Antibody variants against a MarR-type helix-turn-helix protein from Cytophagales

The target, an HTH MarR-type domain-containing protein: MTDPEFDILDELYFVTPFAALRQKTGLPAAELTQHLRSLLERGLIRSYWPDPDTELAYEESSFGALSQDCLFLASKEGLLQHNTR

The starting binder, an antibody Fv: VH: QVQLVQSGAEVKKPGASVKVSCKGSGYTKTRDEMHWVRQAPGQRLEWIGEIDIGSGKTKYNQKFKGRVTLTVDISASTAYMELSSLRSEDTAVYYCARGLFKGLFSLLEIWGQGTLVTVSS VL: DVVMTQSPLSLPVTPGEPASISCRSSQSRLLKDGFTFLNWYLQKPGQSPQLLIYGASNRASGVPDRFSGSGSGTDFTLKISRVEAEDVGVYYCMQDLLDPYTFGQGTKVEIK

Predicted starting complex, target first:
């Protein structure tokens, strides 16, 4: 888990919109999207769209277009890895 | 509790396989889990594994050492558990249970009625 | 595997009296900010399990408020403030954080 990934997971104990993650982490949108893609692919976070009650299955081809409208939450595995640092 | 309907009881010989079905209603884009749990006569509940309904991603209890396969047919709203190389110790009631997320928790609120699998020589 | 140990294993009760069931885990696992993956189930005679408590202390939908859960670390308790005849069955604690997910031995609650 990289330092940016740790900081992102630190903010995902509750369902959190992309915009709030940008504000809290200070990351540019493109960089944040790249980290979120990696975390989703590794099963360390979950994504939601269009609302916090509707989980979205990760699809590589569509994520780039949707990411800024998504919300995110850590998975159990993500929390376990976060807590071991 | 009758929202998940499982296939009927089965009698199998050692070494055979069994495939238990679990029919639900309306799978959605929500990434619910289907869990499988068994209970041998007079014993505690034992978790077998889970499958993410939308992605098909699985997690298995290593006790079954590759003998279990979980699958989902989304168009039929049906999950399956296949257990191979059956032994007499596999005699149990097999349950499916749908995990619905509330925040970080997966809540097993909806259970099938159970399927008795009897393995006898 | 995480071993979940329940006490007592058999609990005869008189209707209207309180009941208390203990569950101890072999590993102390709390996630950040006190999130705890400890659940309680009731299996009534001849029925499938039903969820009572999740996250150590949260009642599942439709569960009467006479049921409450508490505890942290390795020690957890399910309480029934006034046992009713419909509460008979086997109660299981369960952890669903560490692979494989595991259940306790069960506590059989029955009317004396």
């Amino acid at each position: 888990m990289t330092d940016p990934e740790f900081d992102i997971l630190d903010e995902l104990y509750f369902v959190t919109p992309f915009a709030a993650l940008r504000q809290k982490t200070g990351l540019p949108a493109a960089e944040l999207t790249q980290h979120l893609r990696s975390l989703l692919e590794r099963g360390l976070i979950r994504s939601y769209w269009p609302d916090p009650d509707t989980e979205l299955a990760y699809e590589e081809s569509s994520f780039g277009a949707l990411s800024q409208d998504c919300l995110f939450l850590a998975s159990k595995e993500g929390l376990l890895q976060h807590n071991t640092r | 509790q009758v929202q998940l309907v499982q296939s009927g009881a089965e009698v199998k010989k050692p070494g055979a396989s069994v495939k238990v079905s679990c029919k639900g209603s309306g799978y959605t884009k929500t990434r619910d889990e289907m869990h499988w749990v068994r209970q041998a006569p007079g014993q505690r509940l034992e978790w077998i594994g889970e499958i993410d309904i939308g992605s098909g991603k699985t997690k298995y209890n290593q006790k079954f050492k590759g003998r279990v396969t979980l699958t989902v047919d989304i168009s039929a709203s049906t999950a399956y558990m296949e257990l191979s190389s059956l032994r007499s110790e596999d005699t149990a009631v097999y349950y499916c249970a749908r995990g619905l997320f509330k925040g970080l928790f997966s809540l097993l609120e909806i259970w099938g009625q159970g399927t008795l699998v009897t393995v006898s020589s | 595997d995480v071993v979940m140990t329940q006490s007592p294993l058999s609990l005869p009760v008189t209707p209207g009296e309180p009941a208390s069931i203990s569950c101890r885990s072999s590993q102390s696992r709390l996630l950040k900010d006190g999130f705890t993956f400890l659940n309680w189930y009731l299996q009534k005679p001849g029925q499938s399990p039903q969820l009572l408590i999740y996250g150590a202390s949260n009642r599942a939908s439709g569960v009467p408020d006479r049921f409450s859960g508490s505890g942290s670390g390795t020690d957890f308790t399910l309480k029934i403030s006034r046992v009713e005849a419909e509460d008979v069955g086997v109660y299981y604690c369960m952890q669903d954080l560490l692979d494989p997910y595991t259940f306790g031995q069960g506590t059989k609650v029955e009317i004396k």

The site combines helical target residues (F6, D10, K76, L79, L80, H82, N83) with strand residues (R46, L73, A74) and loop residues (L12, Y13, E55, R85). The starting antibody meets it with the first and third CDR loops of each chain. Binder residues are marked heavy-chain or light-chain, and numbering runs sequentially along each chain. All structures and outcomes here are computed predictions, and none has been tested by experiment. Each variant is built on, and compared with, the best design so far, called the parent.

The first variant is light-chain K32M+L97N. In the parent, light-chain K32 forms a salt bridge with target D10 and lies against Y13, while light-chain L97 touches target K76 and L80. Given these mutations, the antibody is predicted to bind worse. No reliable bound structure emerges, so the loss of the charge pair or of the leucine's packing is only a possible cause.

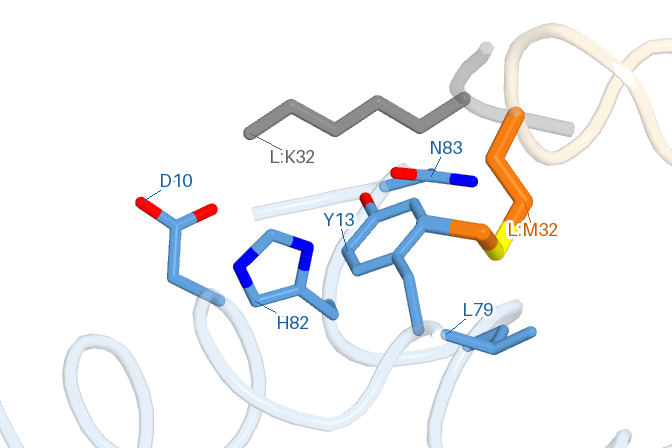
Light-chain K32M, with the old side chain gray, the new one orange, and target residues including D10, Y13 and N83 blue. Dashes in these pictures mark polar contacts in a single prediction; the discussion ignores those that don't recur across predictions.

Next comes heavy-chain F101E + light-chain L31Q. The phenylalanine rests on target R46, and the leucine on target L79 and N83. The predicted outcome is a decline. One might expect glutamate to pair with the arginine, but the variant cannot be placed on the target with confidence. Making two hydrophobic contact residues polar may cost more than any charge pair returns.

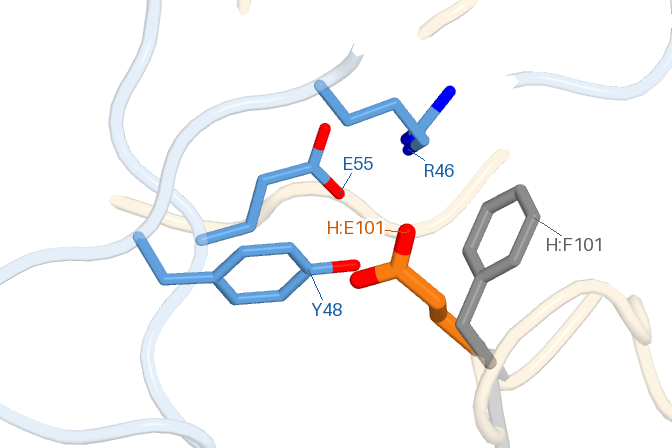
Heavy-chain F101E, laid onto the parent's pose, with target R46, Y48 and E55.

Consider light-chain D33K+F35L. The aspartate only grazes target Y13, and the phenylalanine lies against target Y13 and F14. These mutations are expected to make a far tighter binder, and the variant becomes the parent.

Light-chain K33 hydrogen bonds to the backbone of target D10 and leans on Y13, while light-chain L35 touches target Y13 and L79. Light-chain K32 trades its salt bridge with target D10 for a backbone hydrogen bond to N83, and light-chain L31 leaves target L79. Replacing a negative charge with a positive one near an acidic target residue plausibly helps, as may the leucine's fit, but their shares cannot be separated.

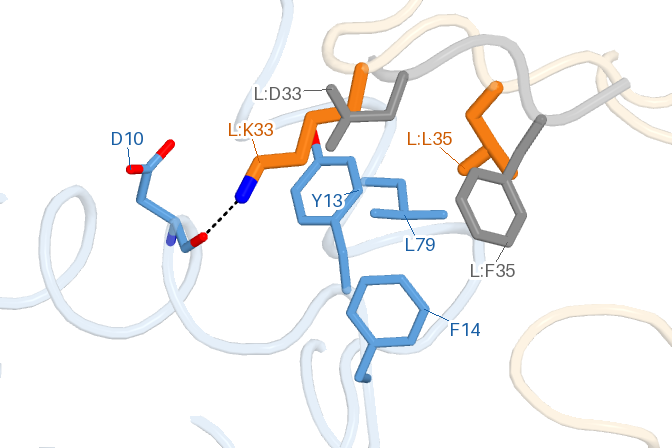
Light-chain D33K+F35L with target D10, Y13, F14 and L79.

Light-chain R29F+L97Y replaces two residues that both touch target L80 in this parent. The variant is predicted to bind about as strongly, and it is not carried forward. The tyrosine keeps the contact, whereas the phenylalanine finds no lasting partner. Light-chain K33 gains a salt bridge with target D10, and light-chain K32 reaches target F6, yet these additions bring no evident net benefit.

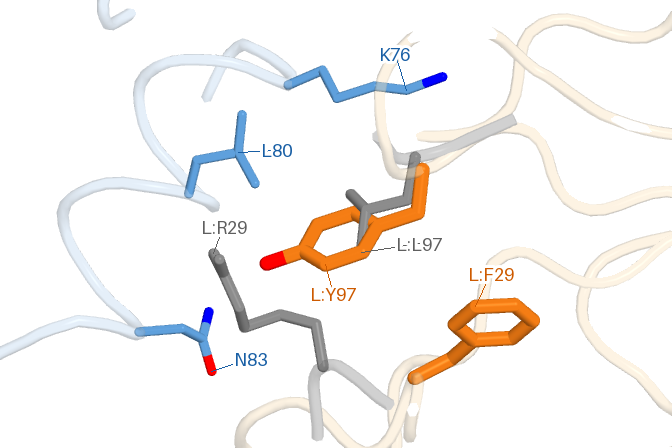
Light-chain R29F+L97Y with target K76, L80 and N83.

Heavy-chain L104V + light-chain K32G shortens two side chains. The leucine sits among target Y13, L73, A74 and L79. The lysine touches target Y13 and H82 and has its backbone hydrogen bond to N83. The variant's computed binding is on par with that of the parent, which stays.

Valine retains target L73 and L79, while glycine only brushes Y13 and N83. Light-chain L35 and F37 lose target L79, but light-chain L31 picks it up, and light-chain K33 pairs with target D10. A smaller aliphatic residue seems adequate at heavy-chain 104, perhaps because its neighbours compensate.

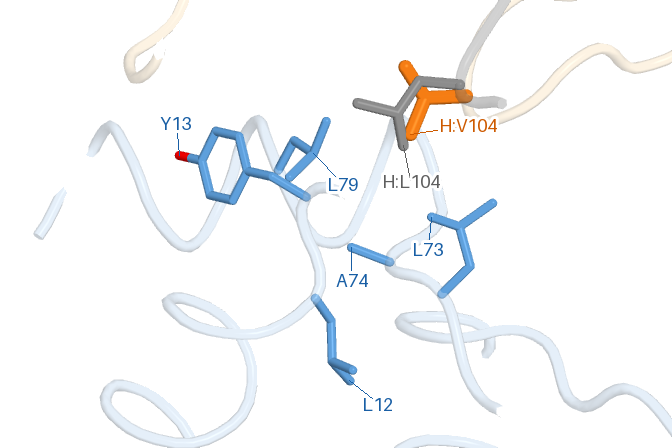
Heavy-chain L104V with target L12, Y13, L73, A74 and L79.

In heavy-chain F101Y + light-chain K32G, the same lysine is taken from target Y13, H82 and N83, and the ring on target R46 gains a hydroxyl. With this pair, the antibody is expected to bind no differently, and the parent is kept. The pose shifts, with tyrosine still on target R46 and glycine hardly reaching Y13. Two neutral results with glycine suggest that the light-chain K32 side chain is dispensable in this parent, despite its contacts.

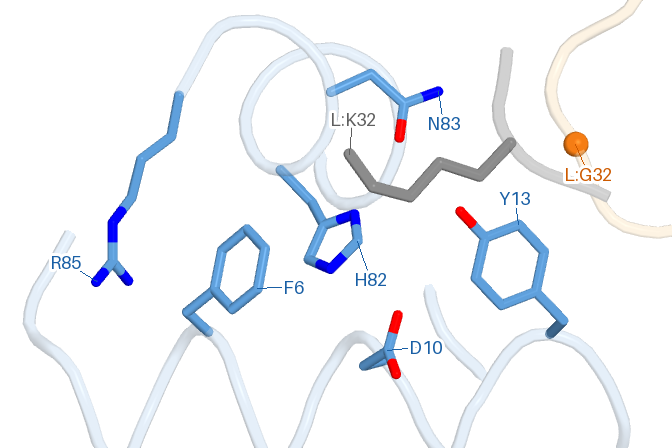
Light-chain K32G with target residues including Y13, H82 and N83.

Now take heavy-chain G103I + light-chain F37Y. The glycine just reaches target L73, and the phenylalanine lies against target K76 and L79. The computed result is weaker binding. Isoleucine makes no more of target L73 than glycine does, and tyrosine keeps K76 but loses L79. Light-chain L35 also loses target L79, and heavy-chain L104 loses target A74. Either the hydroxyl or the new bulk in the heavy-chain loop may disturb this hydrophobic patch.

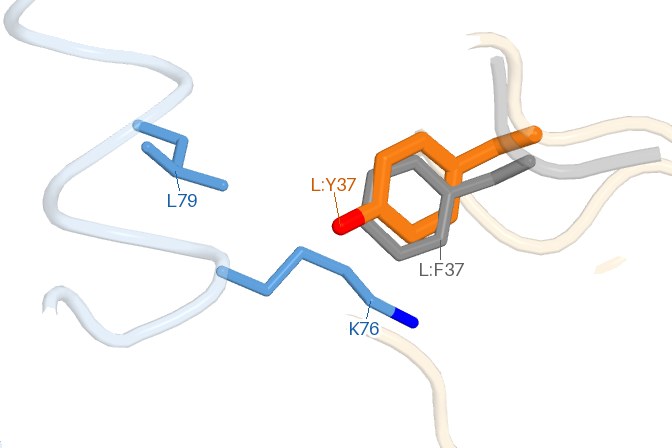
Light-chain F37Y with target K76 and L79.

Light-chain K32V+L35M alters the lysine beside target Y13, H82 and N83, and the leucine spanning target Y13 and L79. The pair is predicted to make a far looser binder. Valine settles on target L79 and N83, and methionine holds only Y13. Light-chain L31 loses target N83, and light-chain Y101 loses its hydrogen bond to target K76. Since glycine is tolerated at light-chain 32, the missing lysine is an unlikely explanation by itself. The branched valine may intrude, or methionine may fit less well than leucine.

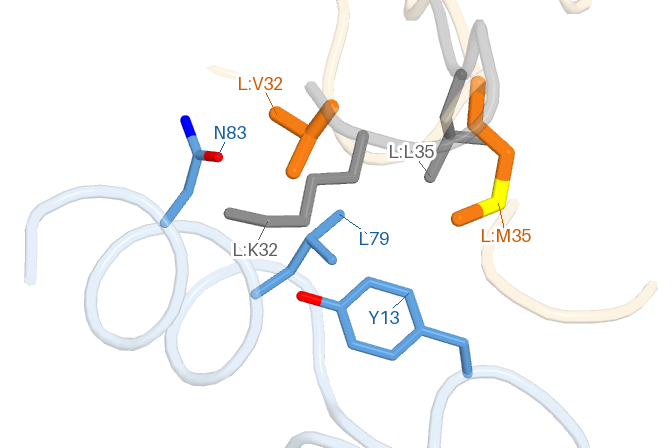
Light-chain K32V+L35M with target Y13, L79 and N83, the parent laid onto the variant's pose.

Light-chain L31S+K32Y changes that lysine again, along with the leucine resting on target N83. This variant is expected to bind less strongly than the parent. Tyrosine touches target Y13, L79 and N83 and hydrogen bonds to H82, but serine makes no stable contact, and light-chain L35 comes off target L79. The tyrosine's contacts may fail to repay the lost leucine, or its ring may displace useful packing.

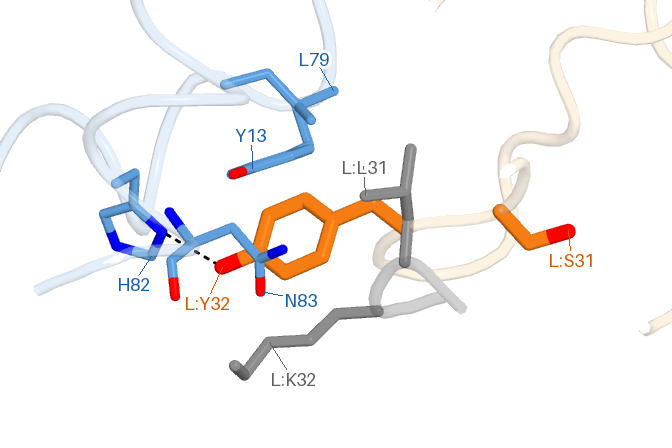
Light-chain L31S+K32Y with target Y13, L79, H82 and N83, the parent laid onto the variant's pose.

Heavy-chain L104F + light-chain L31F turns two leucines aromatic. The first contacts target Y13, L73, A74 and L79, and the second target N83. Modelled binding is much looser than the parent's. Heavy-chain F104 keeps all but target A74, and light-chain F31 spreads over target L79, L80 and N83. Meanwhile light-chain K32 loses its backbone hydrogen bond to target N83, and light-chain L35 loses target L79. Both rings meet that same target leucine, so crowding is a reasonable inference.

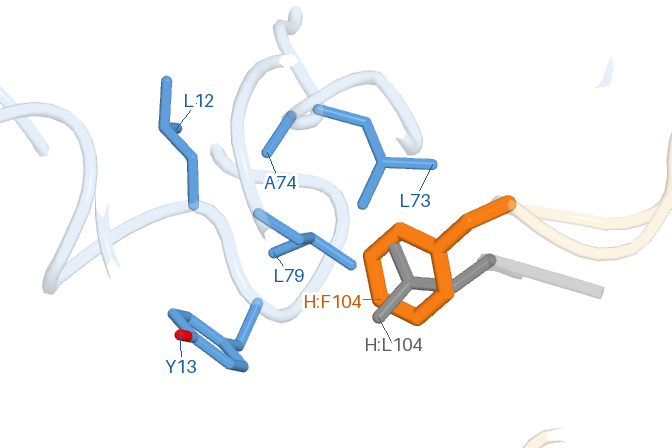
Heavy-chain L104F with target L12, Y13, L73, A74 and L79.

In light-chain R29L+L30K, the outgoing arginine lies on target L80 and the outgoing leucine skims target N83. Given these mutations, the antibody is predicted to bind better, and this variant becomes the parent.

Neither new residue contacts the target steadily. Further along the loop, light-chain K32 gains target F6 and a hydrogen bond to the backbone of R85, and light-chain K33 settles against target D10. Light-chain D96 loses its salt bridge with target K76. The benefit seems indirect, perhaps through the loop's shape or the placement of its charge.

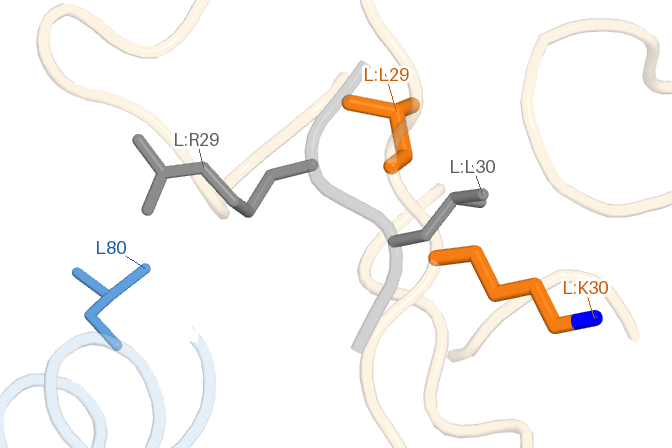
Light-chain R29L+L30K with target L80.

Heavy-chain L104N + light-chain F37L follows. The leucine still sits among target Y13, L73, A74 and L79, and the phenylalanine against K76 and L79. The predicted outcome is a large decline. Asparagine touches target L73 and L79 and hydrogen bonds to the backbone of Y13, but light-chain L37 holds only target K76, and light-chain L35 loses target L79. An amide is costly to bury among leucines, and the smaller residue at light-chain 37 may leave a gap.

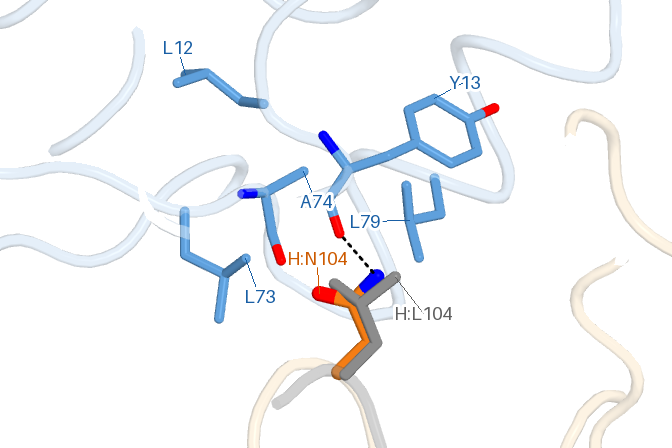
Heavy-chain L104N with target L12, Y13, L73, A74 and L79.

Heavy-chain F101W + light-chain D96N enlarges the ring on target R46 and neutralizes an aspartate that has a backbone hydrogen bond to target K76. The pair is expected to make the binder neither tighter nor looser, so the parent stays. Both contacts persist. Target K76 loses light-chain F37 but gains a backbone hydrogen bond with light-chain L97 and a salt bridge with light-chain D99. Different aromatic rings apparently suit target R46, and a backbone bond need not depend on side-chain charge.

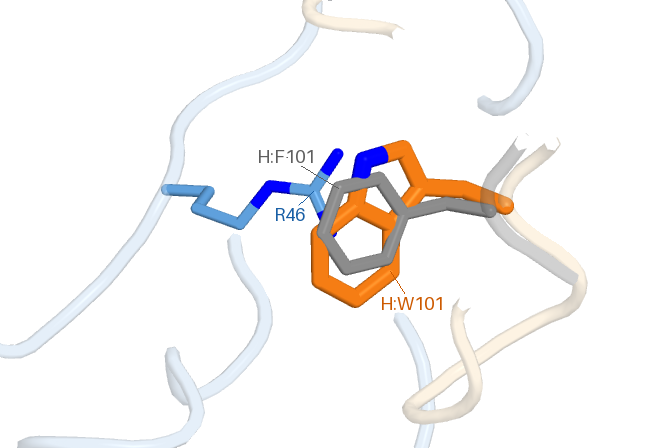
Heavy-chain F101W with target R46.

Light-chain L31M+F37P replaces the leucine on target N83 and the ring on target K76 and L79. The variant is modelled as binding far less strongly. Methionine touches target L79 and N83, but proline has no lasting contact, and the antibody shifts. Heavy-chain L104 loses target Y13 and L73, while heavy-chain R31 and D52 form salt bridges with target D53 and R46, respectively. Proline removes the ring and may distort the backbone, and the new charge pairs apparently cannot make up for the lost packing.

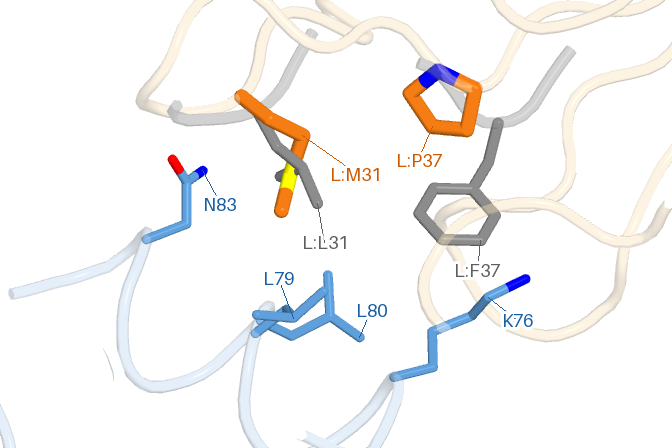
Light-chain L31M+F37P with target K76, L79, L80 and N83.

Heavy-chain R31L + light-chain F37H changes the same ring on target K76 and L79, plus an arginine that touches target E55 near the like-charged R46. This binder is predicted to be far looser than the parent. Leucine makes no steady contact, histidine scarcely reaches target K76, and light-chain L35 loses target L79. Any relief of charge repulsion seems outweighed by the smaller, more polar ring, the lost contact with target E55, or both.

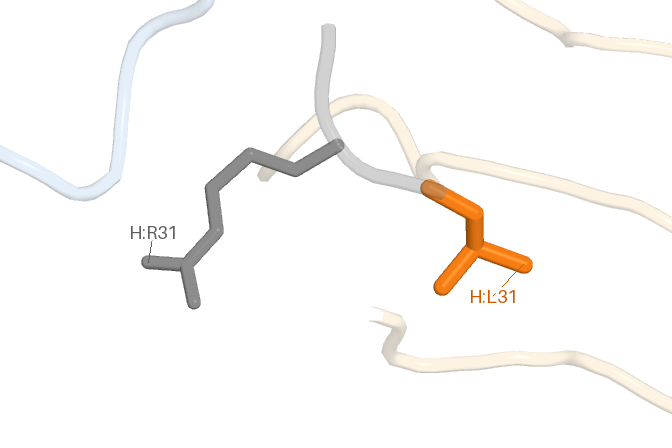
Heavy-chain R31L, the parent laid onto the variant's pose, with no target residue close enough to draw.

The best design overall carries light-chain R29L+L30K+D33K+F35L: VH: QVQLVQSGAEVKKPGASVKVSCKGSGYTKTRDEMHWVRQAPGQRLEWIGEIDIGSGKTKYNQKFKGRVTLTVDISASTAYMELSSLRSEDTAVYYCARGLFKGLFSLLEIWGQGTLVTVSS VL: DVVMTQSPLSLPVTPGEPASISCRSSQSLKLKKGLTFLNWYLQKPGQSPQLLIYGASNRASGVPDRFSGSGSGTDFTLKISRVEAEDVGVYYCMQDLLDPYTFGQGTKVEIK

It is predicted to bind far better than the start, and its modelled interface is moderately confident.

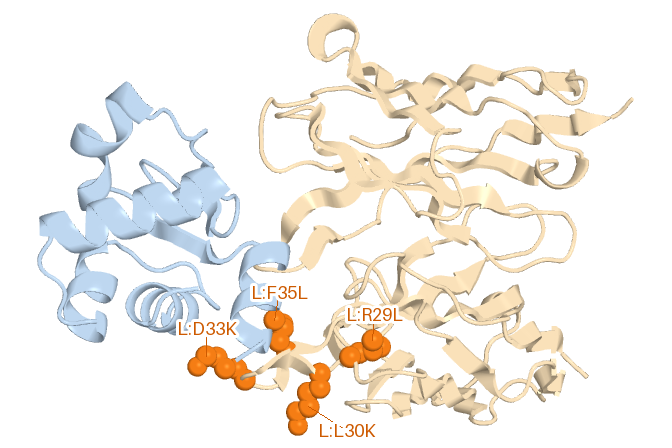
The final complex, with the target pale blue, the binder pale orange and the side chains that differ from the start as orange spheres.

For this target, the predictions favor closely fitted hydrophobic packing around Y13, L73, K76 and L79. It comes from a modest aliphatic residue at heavy-chain 104 (leucine, with valine tolerated), leucine at light-chain 35 and phenylalanine at light-chain 37. Around this core they favor lysine at light-chain 33 facing target D10, leucine at light-chain 31 on target N83, and the light-chain L29 and K30 pair supporting the loop. Light-chain D96 and Y101 supply hydrogen bonds to target K76. There appears to be latitude in the aromatic ring at heavy-chain 101, in leucine or tyrosine at light-chain 97, and in lysine or glycine at light-chain 32.

The predictions disfavor variants that replace light-chain F37 or L31, put an aromatic or polar residue at heavy-chain 104, put an acid at heavy-chain 101, or put a hydrophobic side chain at light-chain 32. Because every variant carries a pair of mutations, these preferences are inferred from patterns, and they are firmest where several different substitutions agree.